User: I have an antibody Fv designed against an HPt domain-containing protein from Sphingobacteriaceae.

Target: MITQSSEQEFDLSFLEEIADGNKEFMIESIDMFLVQTPEIFNSMSNSISCGDWATTSALAHKVKSNLGFFGMQRIKDEMQEIEINAKAGGTDPMLAKKFESAKKSITKSIEQLYQVKKQMEAGV

Starting design: VH: QVQLVQSGAEVKKPGASVKVSCKASGYSFPFRGVNWVRQAPGQGLEWMGDIDPEDGSTQYDKKFQGRVTMTRDTSISTAYMELSRLRSDDTAVYYCARLVAAKGEFFLQLVWGQGTTVTVSS VL: DIQMTQSPSFLSASVGDRVTITCRASQGISSYLAWYQQKPEKAPKRLIYAASRLDSGVPSRFSGSGSGTEFTLTISSLQPEDFATYYCQQDFIEPYTFGQGTKLEIK

In silico complex, binder last:
Amino acid sequence: MITQSSEQEFDLSFLEEIADGNKEFMIESIDMFLVQTPEIFNSMSNSISCGDWATTSALAHKVKSNLGFFGMQRIKDEMQEIEINAKAGGTDPMLAKKFESAKKSITKSIEQLYQVKKQMEAGV
Amino acid sequence: QVQLVQSGAEVKKPGASVKVSCKASGYSFPFRGVNWVRQAPGQGLEWMGDIDPEDGSTQYDKKFQGRVTMTRDTSISTAYMELSRLRSDDTAVYYCARLVAAKGEFFLQLVWGQGTTVTVSS
Amino acid sequence: DIQMTQSPSFLSASVGDRVTITCRASQGISSYLAWYQQKPEKAPKRLIYAASRLDSGVPSRFSGSGSGTEFTLTISSLQPEDFATYYCQQDFIEPYTFGQGTKLEIK
Repeated sequence: MITQSSEQEFDLSFLEEIADGNKEFMIESIDMFLVQTPEIFNSMSNSISCGDWATTSALAHKVKSNLGFFGMQRIKDEMQEIEINAKAGGTDPMLAKKFESAKKSITKSIEQLYQVKKQMEAGV
Repeated sequence: QVQLVQSGAEVKKPGASVKVSCKASGYSFPFRGVNWVRQAPGQGLEWMGDIDPEDGSTQYDKKFQGRVTMTRDTSISTAYMELSRLRSDDTAVYYCARLVAAKGEFFLQLVWGQGTTVTVSS
Repeated sequence: DIQMTQSPSFLSASVGDRVTITCRASQGISSYLAWYQQKPEKAPKRLIYAASRLDSGVPSRFSGSGSGTEFTLTISSLQPEDFATYYCQQDFIEPYTFGQGTKLEIK
């Protein structure tokens, strides 16, 4: 069981409840997050820089599921704000800055989750 | 185990609306929202849109924008898809699908409803 | 919208054959590609997700490969129950479009 630290954006308790002791489920779920979430955020960086708000809204919508599954409510709320503003035409001048702040938090979480996955693999 | 059960077949006239329900039964943990996919007779699969179960936000294919409304009622584990101003080329089987987790599963499971046949004819 | 093109549209093969179906995306979709099996009068069933990951309960004779724009589904030793129509779907960017399908007939 992974305990949450004070600087941690994720909360694995939901995943642990679903897994019910299945360590392979936990490892695979984390692995998919580590693969998919950076790709989505990188694609959002591109769509925001190009002013492609339809794509930005769709990607923000998509990533909320991953964030919710990993208990990252604060970042999920930020993605919902970006999704809503992008649907309205991307009018918030601070949208890119808000996104980059969220991306920084995700990068930190990815590093932390990678270590969690490694600890789970080592205890096999 | 987890099943998605859809409402029964519908026969409609052009210009009418149809509302299809999709109820989850069995033990599950939702991962992603409910997707709606349709299939016209003899044709392939067509994605229509999805709805997030937590906040109710939706994304629709632009060809249905303005005619489709997807909703959910979390108290009865049911999603709905309503299509208005029906045309004969809306005749199809309409499916709901959802990514779910059952306790102890090796990975997430994609579950489909049985399909709802909607026939639009004058 | 990302168009998904499958090849071939029809395929006839014998039990025990190795079968390969291809799917091409009109733009890069990384590994966001799923494969579905649909039997007559039934809802689709997902076989492969994330291009190469086997869904739960799917026989190991099914495998997927590819990334970017080119993807394959392989059945290593065709069984009678594999008679079906197969679809690919990209789930990278909405709308999550499907290929047109490949009908596999067993001789």

How does it sit?

Model: The structures and binding effects are all predictions and may be mistaken. Numbering is sequential along each chain. Binder residues carry HC (heavy chain) or LC (light chain); all others are the target's.

HC Phe29 and HC Phe31 cover a hydrophobic patch formed by Phe14, Ile18 and Phe69. CDR-H2 makes polar contacts with His61, Lys64, Lys76 and Lys87, while CDR-H3 lies along Ile18, Asp20, Glu24, Glu28 and Met32. LC Arg53 forms salt bridges with Glu28 and Asp31, and LC Tyr32 sits by Gln36, Glu39 and Lys62. This is the parent until a design improves on it.

User: What happens with LC Tyr32Thr and LC Tyr49Glu? The first tyrosine hydrogen-bonds to Glu39 and the Gln36 backbone and rests on Lys62; the second grazes Met32.

Model: Predicted binding is about the same, so the parent stays. Neither new residue keeps a steady contact. Elsewhere, HC Asp52 gains a salt bridge with Lys76 and LC Ile93 meets Ala58, which may offset the losses.

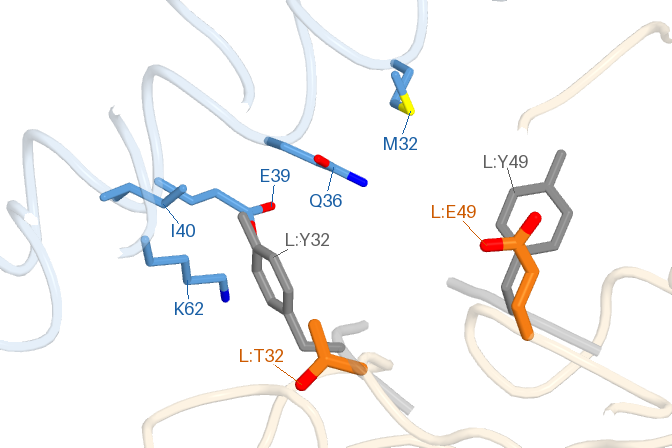
LC Tyr32Thr and LC Tyr49Glu with Met32, Gln36, Glu39, Ile40 and Lys62, showing old side chains in gray, new ones in orange and target residues in blue. These views use one predicted model apiece and draw its polar contacts as dashes; a bond that most other predictions lack is treated as absent in the text.

User: HC Phe29 lies against Phe14, Glu17 and Ile18. What about HC Phe29Ile?

Model: It is computed to be neutral and is not kept. Isoleucine loses Glu17 but holds Phe14 and Ile18, suggesting that this spot does not need an aromatic ring.

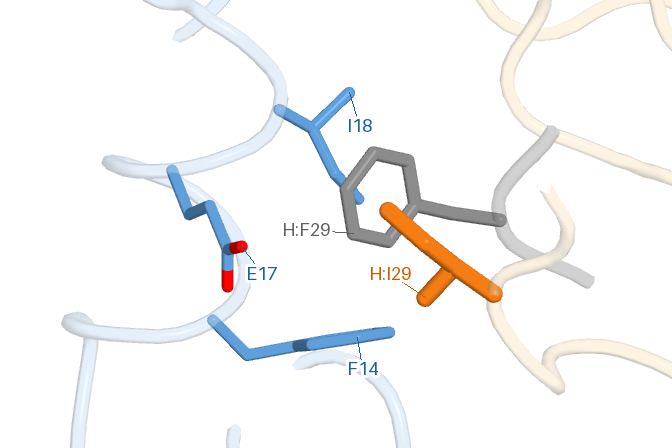
HC Phe29Ile with Phe14, Glu17 and Ile18.

User: And HC Glu54Trp with HC Lys103His? The glutamate forms a salt bridge with Lys76, and the lysine touches Asp20.

Model: The pair is predicted to weaken binding. Tryptophan reaches Phe14 and Gly68, histidine stays on Asp20, and HC Phe29 loses Ile18. Trading a salt bridge for bulk beside the hydrophobic patch may be the cost, though neither mutation is isolated.

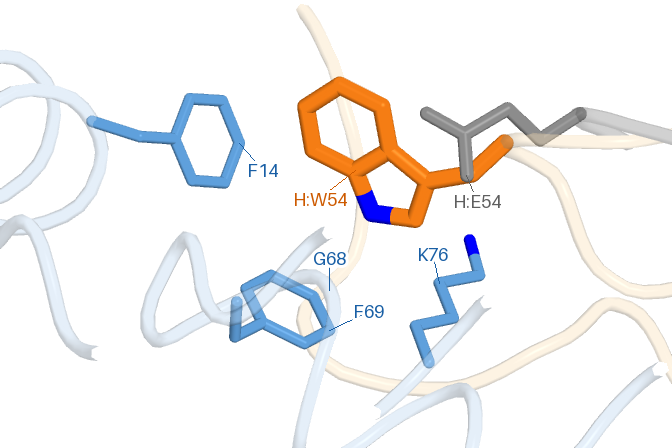
HC Glu54Trp with Phe14, Gly68, Phe69 and Lys76.

User: What does LC Tyr32Lys do, replacing the ring that contacts Gln36, Glu39 and Lys62?

Model: Predicted binding is weaker. The lysine forms a salt bridge with Glu39 but gives up Gln36 and Lys62. A positive charge may be poorly suited to a site so near Lys62.

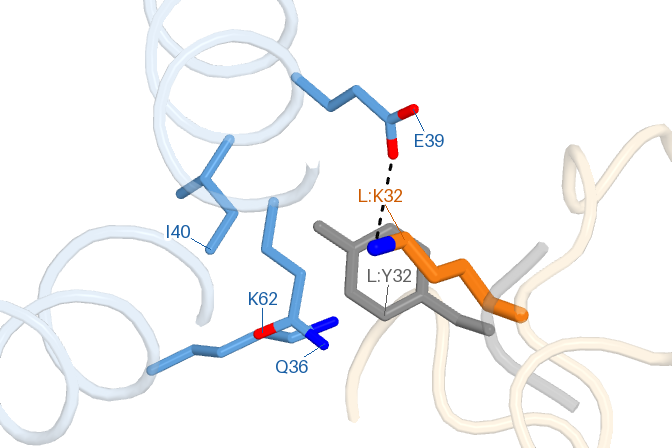
LC Tyr32Lys with Gln36, Glu39, Ile40 and Lys62.

User: HC Phe106 rests on Glu24, and LC Tyr96 brushes Lys62. How does HC Phe106Glu with LC Tyr96Lys fare?

Model: This design is computed to be unfavorable. The glutamate only skims Phe25, the lysine finds no steady partner, and CDR-H2 loses hydrogen bonds to His61 and Lys64. Either mutation could bring repulsion, since one puts an acid near Glu24 and Glu28 and the other a base near Lys62.

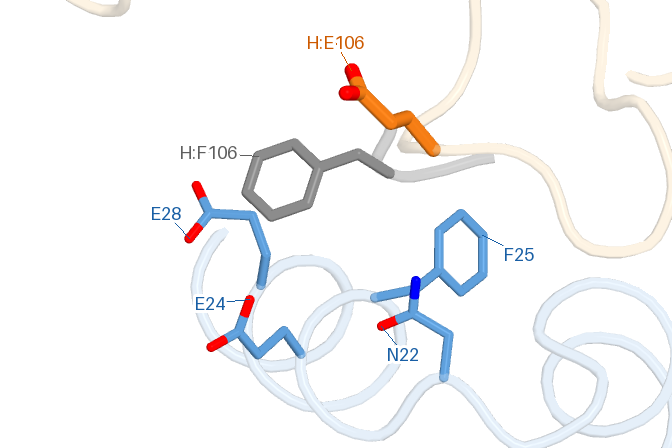
HC Phe106Glu with Asn22, Glu24, Phe25 and Glu28.

User: Suppose HC Ser57Thr accompanies LC Tyr32Lys. The serine hydrogen-bonds to Lys64, and the tyrosine contacts Gln36, Glu39 and Lys62.

Model: Predicted binding is far weaker. The complex cannot be modelled reliably, so there are no contacts to interpret. The drop exceeds that for LC Tyr32Lys alone, suggesting that threonine adds a cost in this combination.

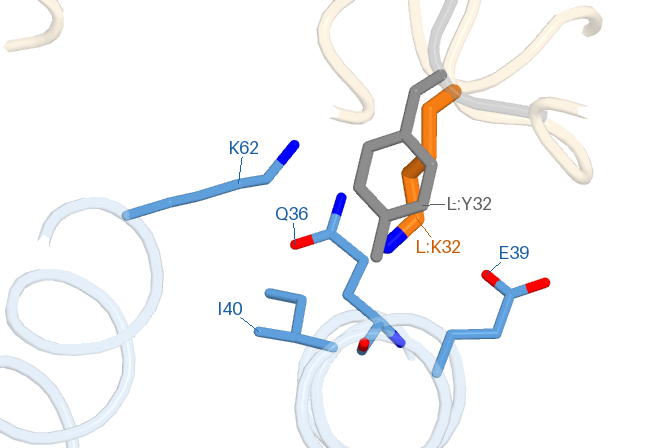
LC Tyr32Lys with Gln36, Glu39, Ile40 and Lys62.

User: What about HC Phe106Ile, replacing the ring on Glu24?

Model: It leaves predicted binding essentially unchanged, and the parent stands. Isoleucine lightly touches Asn22, Glu24, Phe25 and Glu28, while HC Leu108 picks up Phe69. The ring seems dispensable in this parent.

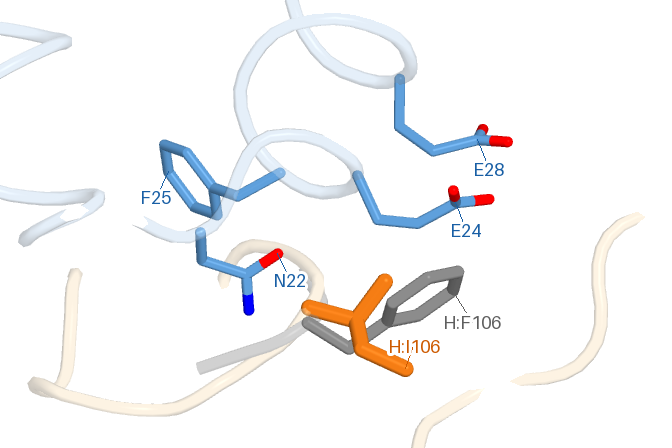
HC Phe106Ile with Asn22, Glu24, Phe25 and Glu28.

User: And HC Phe29Ile together with HC Ala102Ile? The phenylalanine covers Phe14, Glu17 and Ile18, while the alanine just reaches Ile18.

Model: This design is predicted to strengthen binding and becomes the parent. HC Ile29 holds Phe14 and Ile18, but HC Ile102 has no steady contact. Packing appears between HC Phe31 and Ser65, HC Leu108 and Phe69, and LC Tyr32 and Ile40, while CDR-H2 loses hydrogen bonds to His61 and Lys64. Since HC Phe29Ile alone is neutral, HC Ala102Ile appears to matter, alone or jointly, perhaps by shaping CDR-H3.

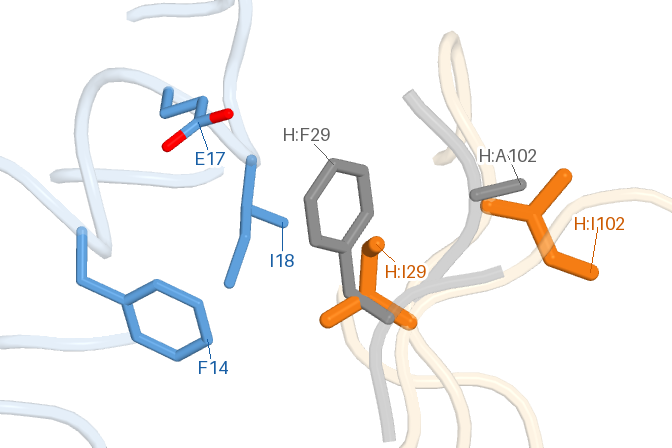
HC Phe29Ile and HC Ala102Ile with Phe14, Glu17 and Ile18.

User: In this parent, HC Phe107 lies against Glu28, Ser29 and Met32, and LC Tyr49 touches Met32 and hydrogen-bonds to Glu28. What of HC Phe107Met with LC Tyr49Ala?

Model: Together they are predicted to weaken binding. Methionine only grazes Phe25, alanine makes no lasting contact, and HC Phe106 loses Glu28. Stripping both rings from around Met32 at once may be the problem.

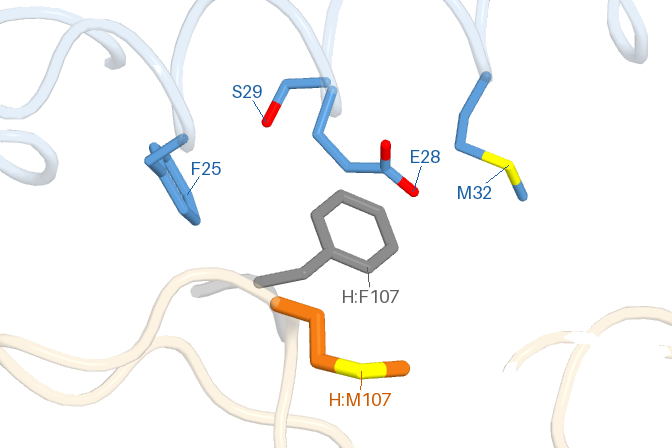
HC Phe107Met with Phe25, Glu28, Ser29 and Met32.

User: LC Asp91 hydrogen-bonds to Lys62 through its backbone. What does LC Asp91Trp do?

Model: It is computed to be unfavorable. The backbone bond survives and CDR-H2 regains hydrogen bonds, but LC Tyr32 loses Ile40 and LC Ala50 loses Met32. The bulky ring may displace its neighbors, and removing an acid near Lys62 may also hurt.

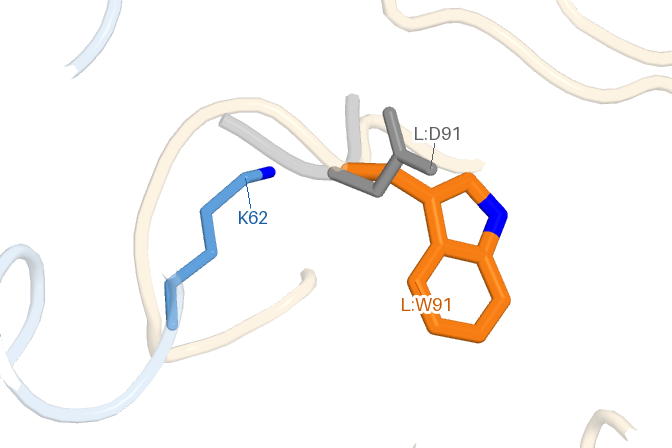
LC Asp91Trp with Lys62.

User: How about LC Ser31Asn with LC Glu94Thr? The serine brushes Val35, and the glutamate brushes Ala58 and His61.

Model: Predicted binding is weaker, so the parent stays. Asparagine still skims Val35, and threonine only Ala58. Elsewhere CDR-H2 regains contacts, while some packing on Ser65, Glu28 and Met32 is lost. The faint contacts at the mutated sites do not explain the result.

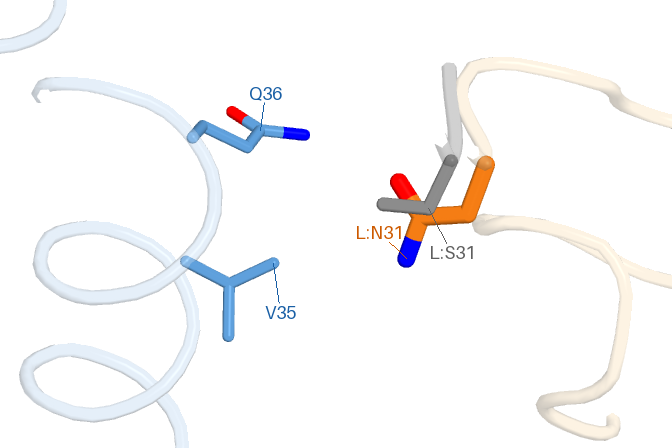
LC Ser31Asn with Val35 and Gln36.

User: What about HC Phe107Pro with LC Tyr32Phe? The phenylalanine covers Glu28, Ser29 and Met32. The tyrosine lies against Gln36, Glu39, Ile40 and Lys62 and hydrogen-bonds to the Gln36 backbone.

Model: Predicted binding is stronger, and both mutations are carried forward. LC Phe32 keeps Gln36, Ile40 and Lys62 without the hydroxyl. HC Pro107 has no steady contact, but HC Lys103 gains Ile18, HC Phe106 trades Glu24 for Phe25, and the HC Gly104 backbone bonds to Asn22. Proline restricts the backbone and may settle CDR-H3 into a better fit, though the two mutations cannot be credited separately.

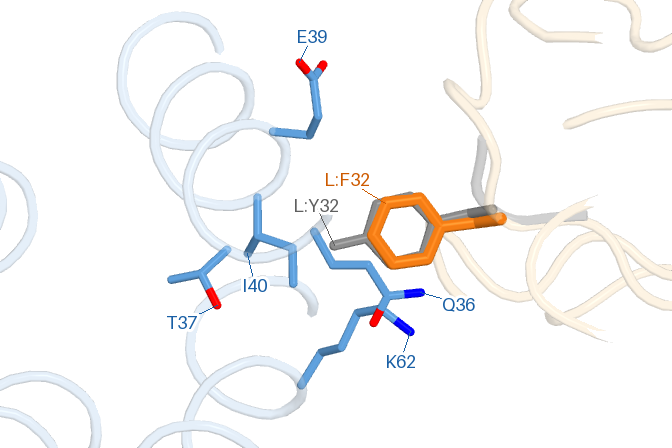
LC Tyr32Phe with Gln36, Thr37, Glu39, Ile40 and Lys62.

User: HC Pro30 only just reaches Phe69. What happens with HC Pro30Phe?

Model: Predicted binding hardly changes, and the mutation is dropped. The ring finds no stable partner, so it probably adds no useful packing. Some contacts with Ser65, Phe69 and Ile18 disappear without evident cost.

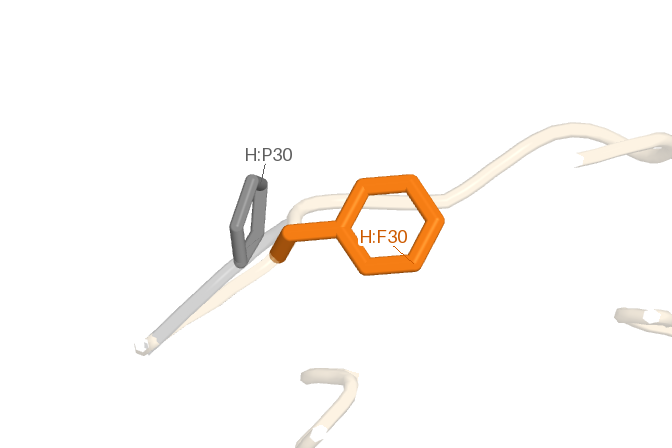
HC Pro30Phe, with no target residue close enough to be drawn.

User: And HC Phe31Trp? The phenylalanine sits on Ser65, Asn66 and Phe69, with a backbone hydrogen bond to Ser65.

Model: It is computed to be neutral, leaving the parent in place. Tryptophan holds no steady contact, but CDR-H2 gains hydrogen bonds to the target's Ser57, His61 and Lys64, which may compensate.

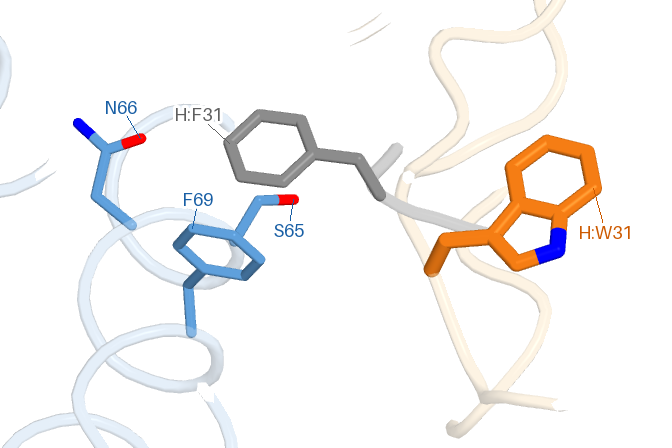
HC Phe31Trp with Ser65, Asn66 and Phe69.

User: HC Ser57 now lightly touches His61, Lys64 and Glu83, and LC Ser30 rests on Glu39. What of HC Ser57Asp with LC Ser30His?

Model: Predicted binding stays level, and neither is kept. Aspartate hydrogen-bonds to His61 and forms salt bridges with Lys64 and Lys87; histidine keeps Glu39 and bonds to Ser43. Repulsion between the aspartate and nearby Glu83, plus the cost of shedding water, may cancel these gains.

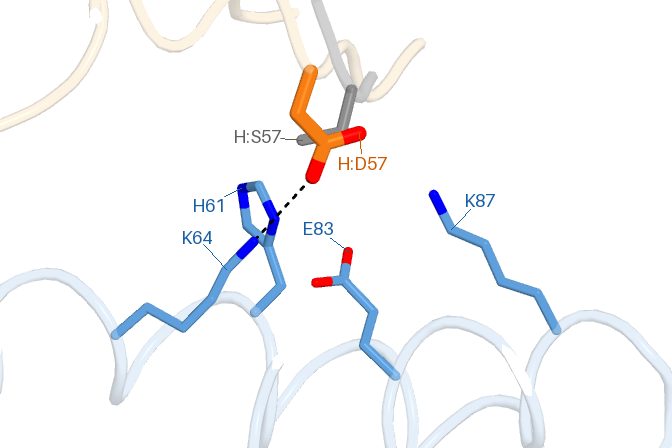
HC Ser57Asp with His61, Lys64, Glu83 and Lys87.

User: What does HC Asp52Asn do? The aspartate only grazes His61.

Model: It is computed to be favorable and gives the new parent. Asparagine merely brushes His61 and Lys64, but HC Ile29 gains Phe69, and HC Phe31 shifts its packing from Ser65 to Phe14 and Gly68. HC Arg32 also no longer sits close to the like-charged Lys62. Removing the charge may let CDR-H1 settle onto the hydrophobic patch.

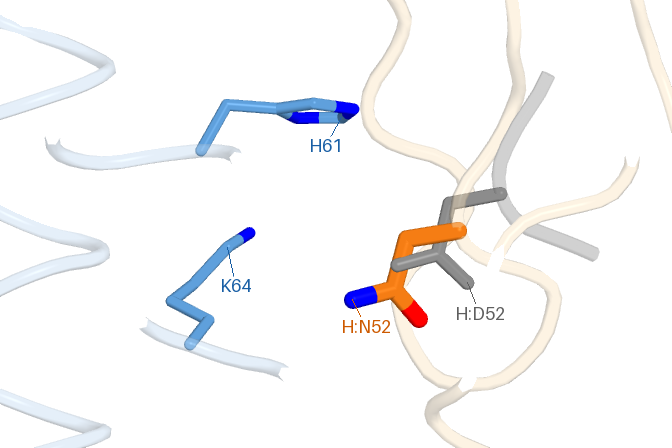
HC Asp52Asn with His61 and Lys64.

User: And LC Tyr49Phe with LC Tyr96Pro? The first tyrosine lies on Met32, and the second skims Lys62.

Model: The pair is predicted to weaken binding greatly. Phenylalanine keeps Met32, and proline has no steady contact. LC Asp91 gains a salt bridge with Lys62, but CDR-H1 loses contacts with Phe14, Ser65 and Phe69. Proline may distort CDR-L3 where the chains meet, although its effect is not isolated.

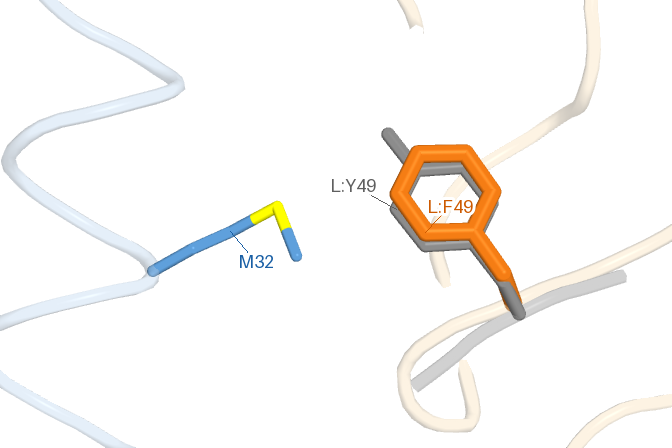
LC Tyr49Phe with Met32.

User: Which design is best overall, and what does this target want?

Model: The best carries HC Phe29Ile, HC Asp52Asn, HC Ala102Ile, HC Phe107Pro and LC Tyr32Phe. Its predicted binding is far stronger than the starting design's, and its interface is modelled with confidence.

Final design: VH: QVQLVQSGAEVKKPGASVKVSCKASGYSIPFRGVNWVRQAPGQGLEWMGDINPEDGSTQYDKKFQGRVTMTRDTSISTAYMELSRLRSDDTAVYYCARLVAIKGEFPLQLVWGQGTTVTVSS VL: DIQMTQSPSFLSASVGDRVTITCRASQGISSFLAWYQQKPEKAPKRLIYAASRLDSGVPSRFSGSGSGTEFTLTISSLQPEDFATYYCQQDFIEPYTFGQGTKLEIK

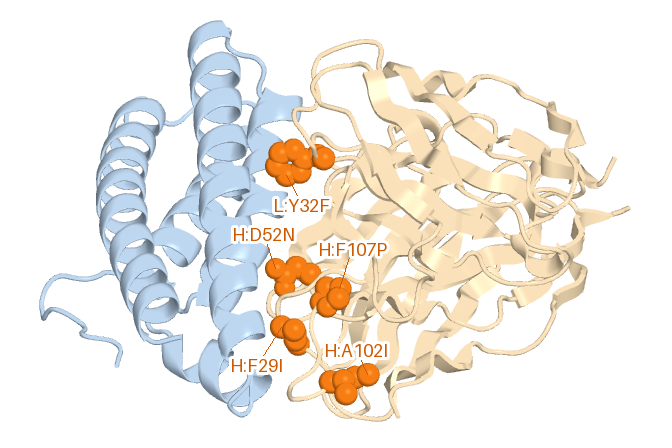
The whole final complex, with the target in pale blue, the binder in pale orange and side chains that differ from the start as orange spheres.

The predictions favor hydrophobic side chains over Phe14, Ile18 and Phe69, supplied by HC Ile29, HC Phe31 and HC Leu108, and an uncharged ring at LC position 32 against Gln36, Ile40 and Lys62. HC Phe106 covers Phe25, and LC Tyr49 covers Met32. Around this packing they favor matched charges: HC Glu54 with Lys76, HC Asp55 with Lys64, and LC Arg53 with Glu28 and Asp31.

They also favor designs with neutral HC Asn52, branched HC Ile102 and rigid HC Pro107, which scarcely touch the target and may instead position the loops. Extra salt bridges do not by themselves ensure stronger predicted binding.

The predictions disfavor lysine at LC position 32 and tryptophan at LC position 91. Less certainly, because the mutations come in pairs, they argue against tryptophan at HC position 54, threonine at HC position 57, an acid at HC position 106, replacing LC Tyr96, or removing both rings beside Met32.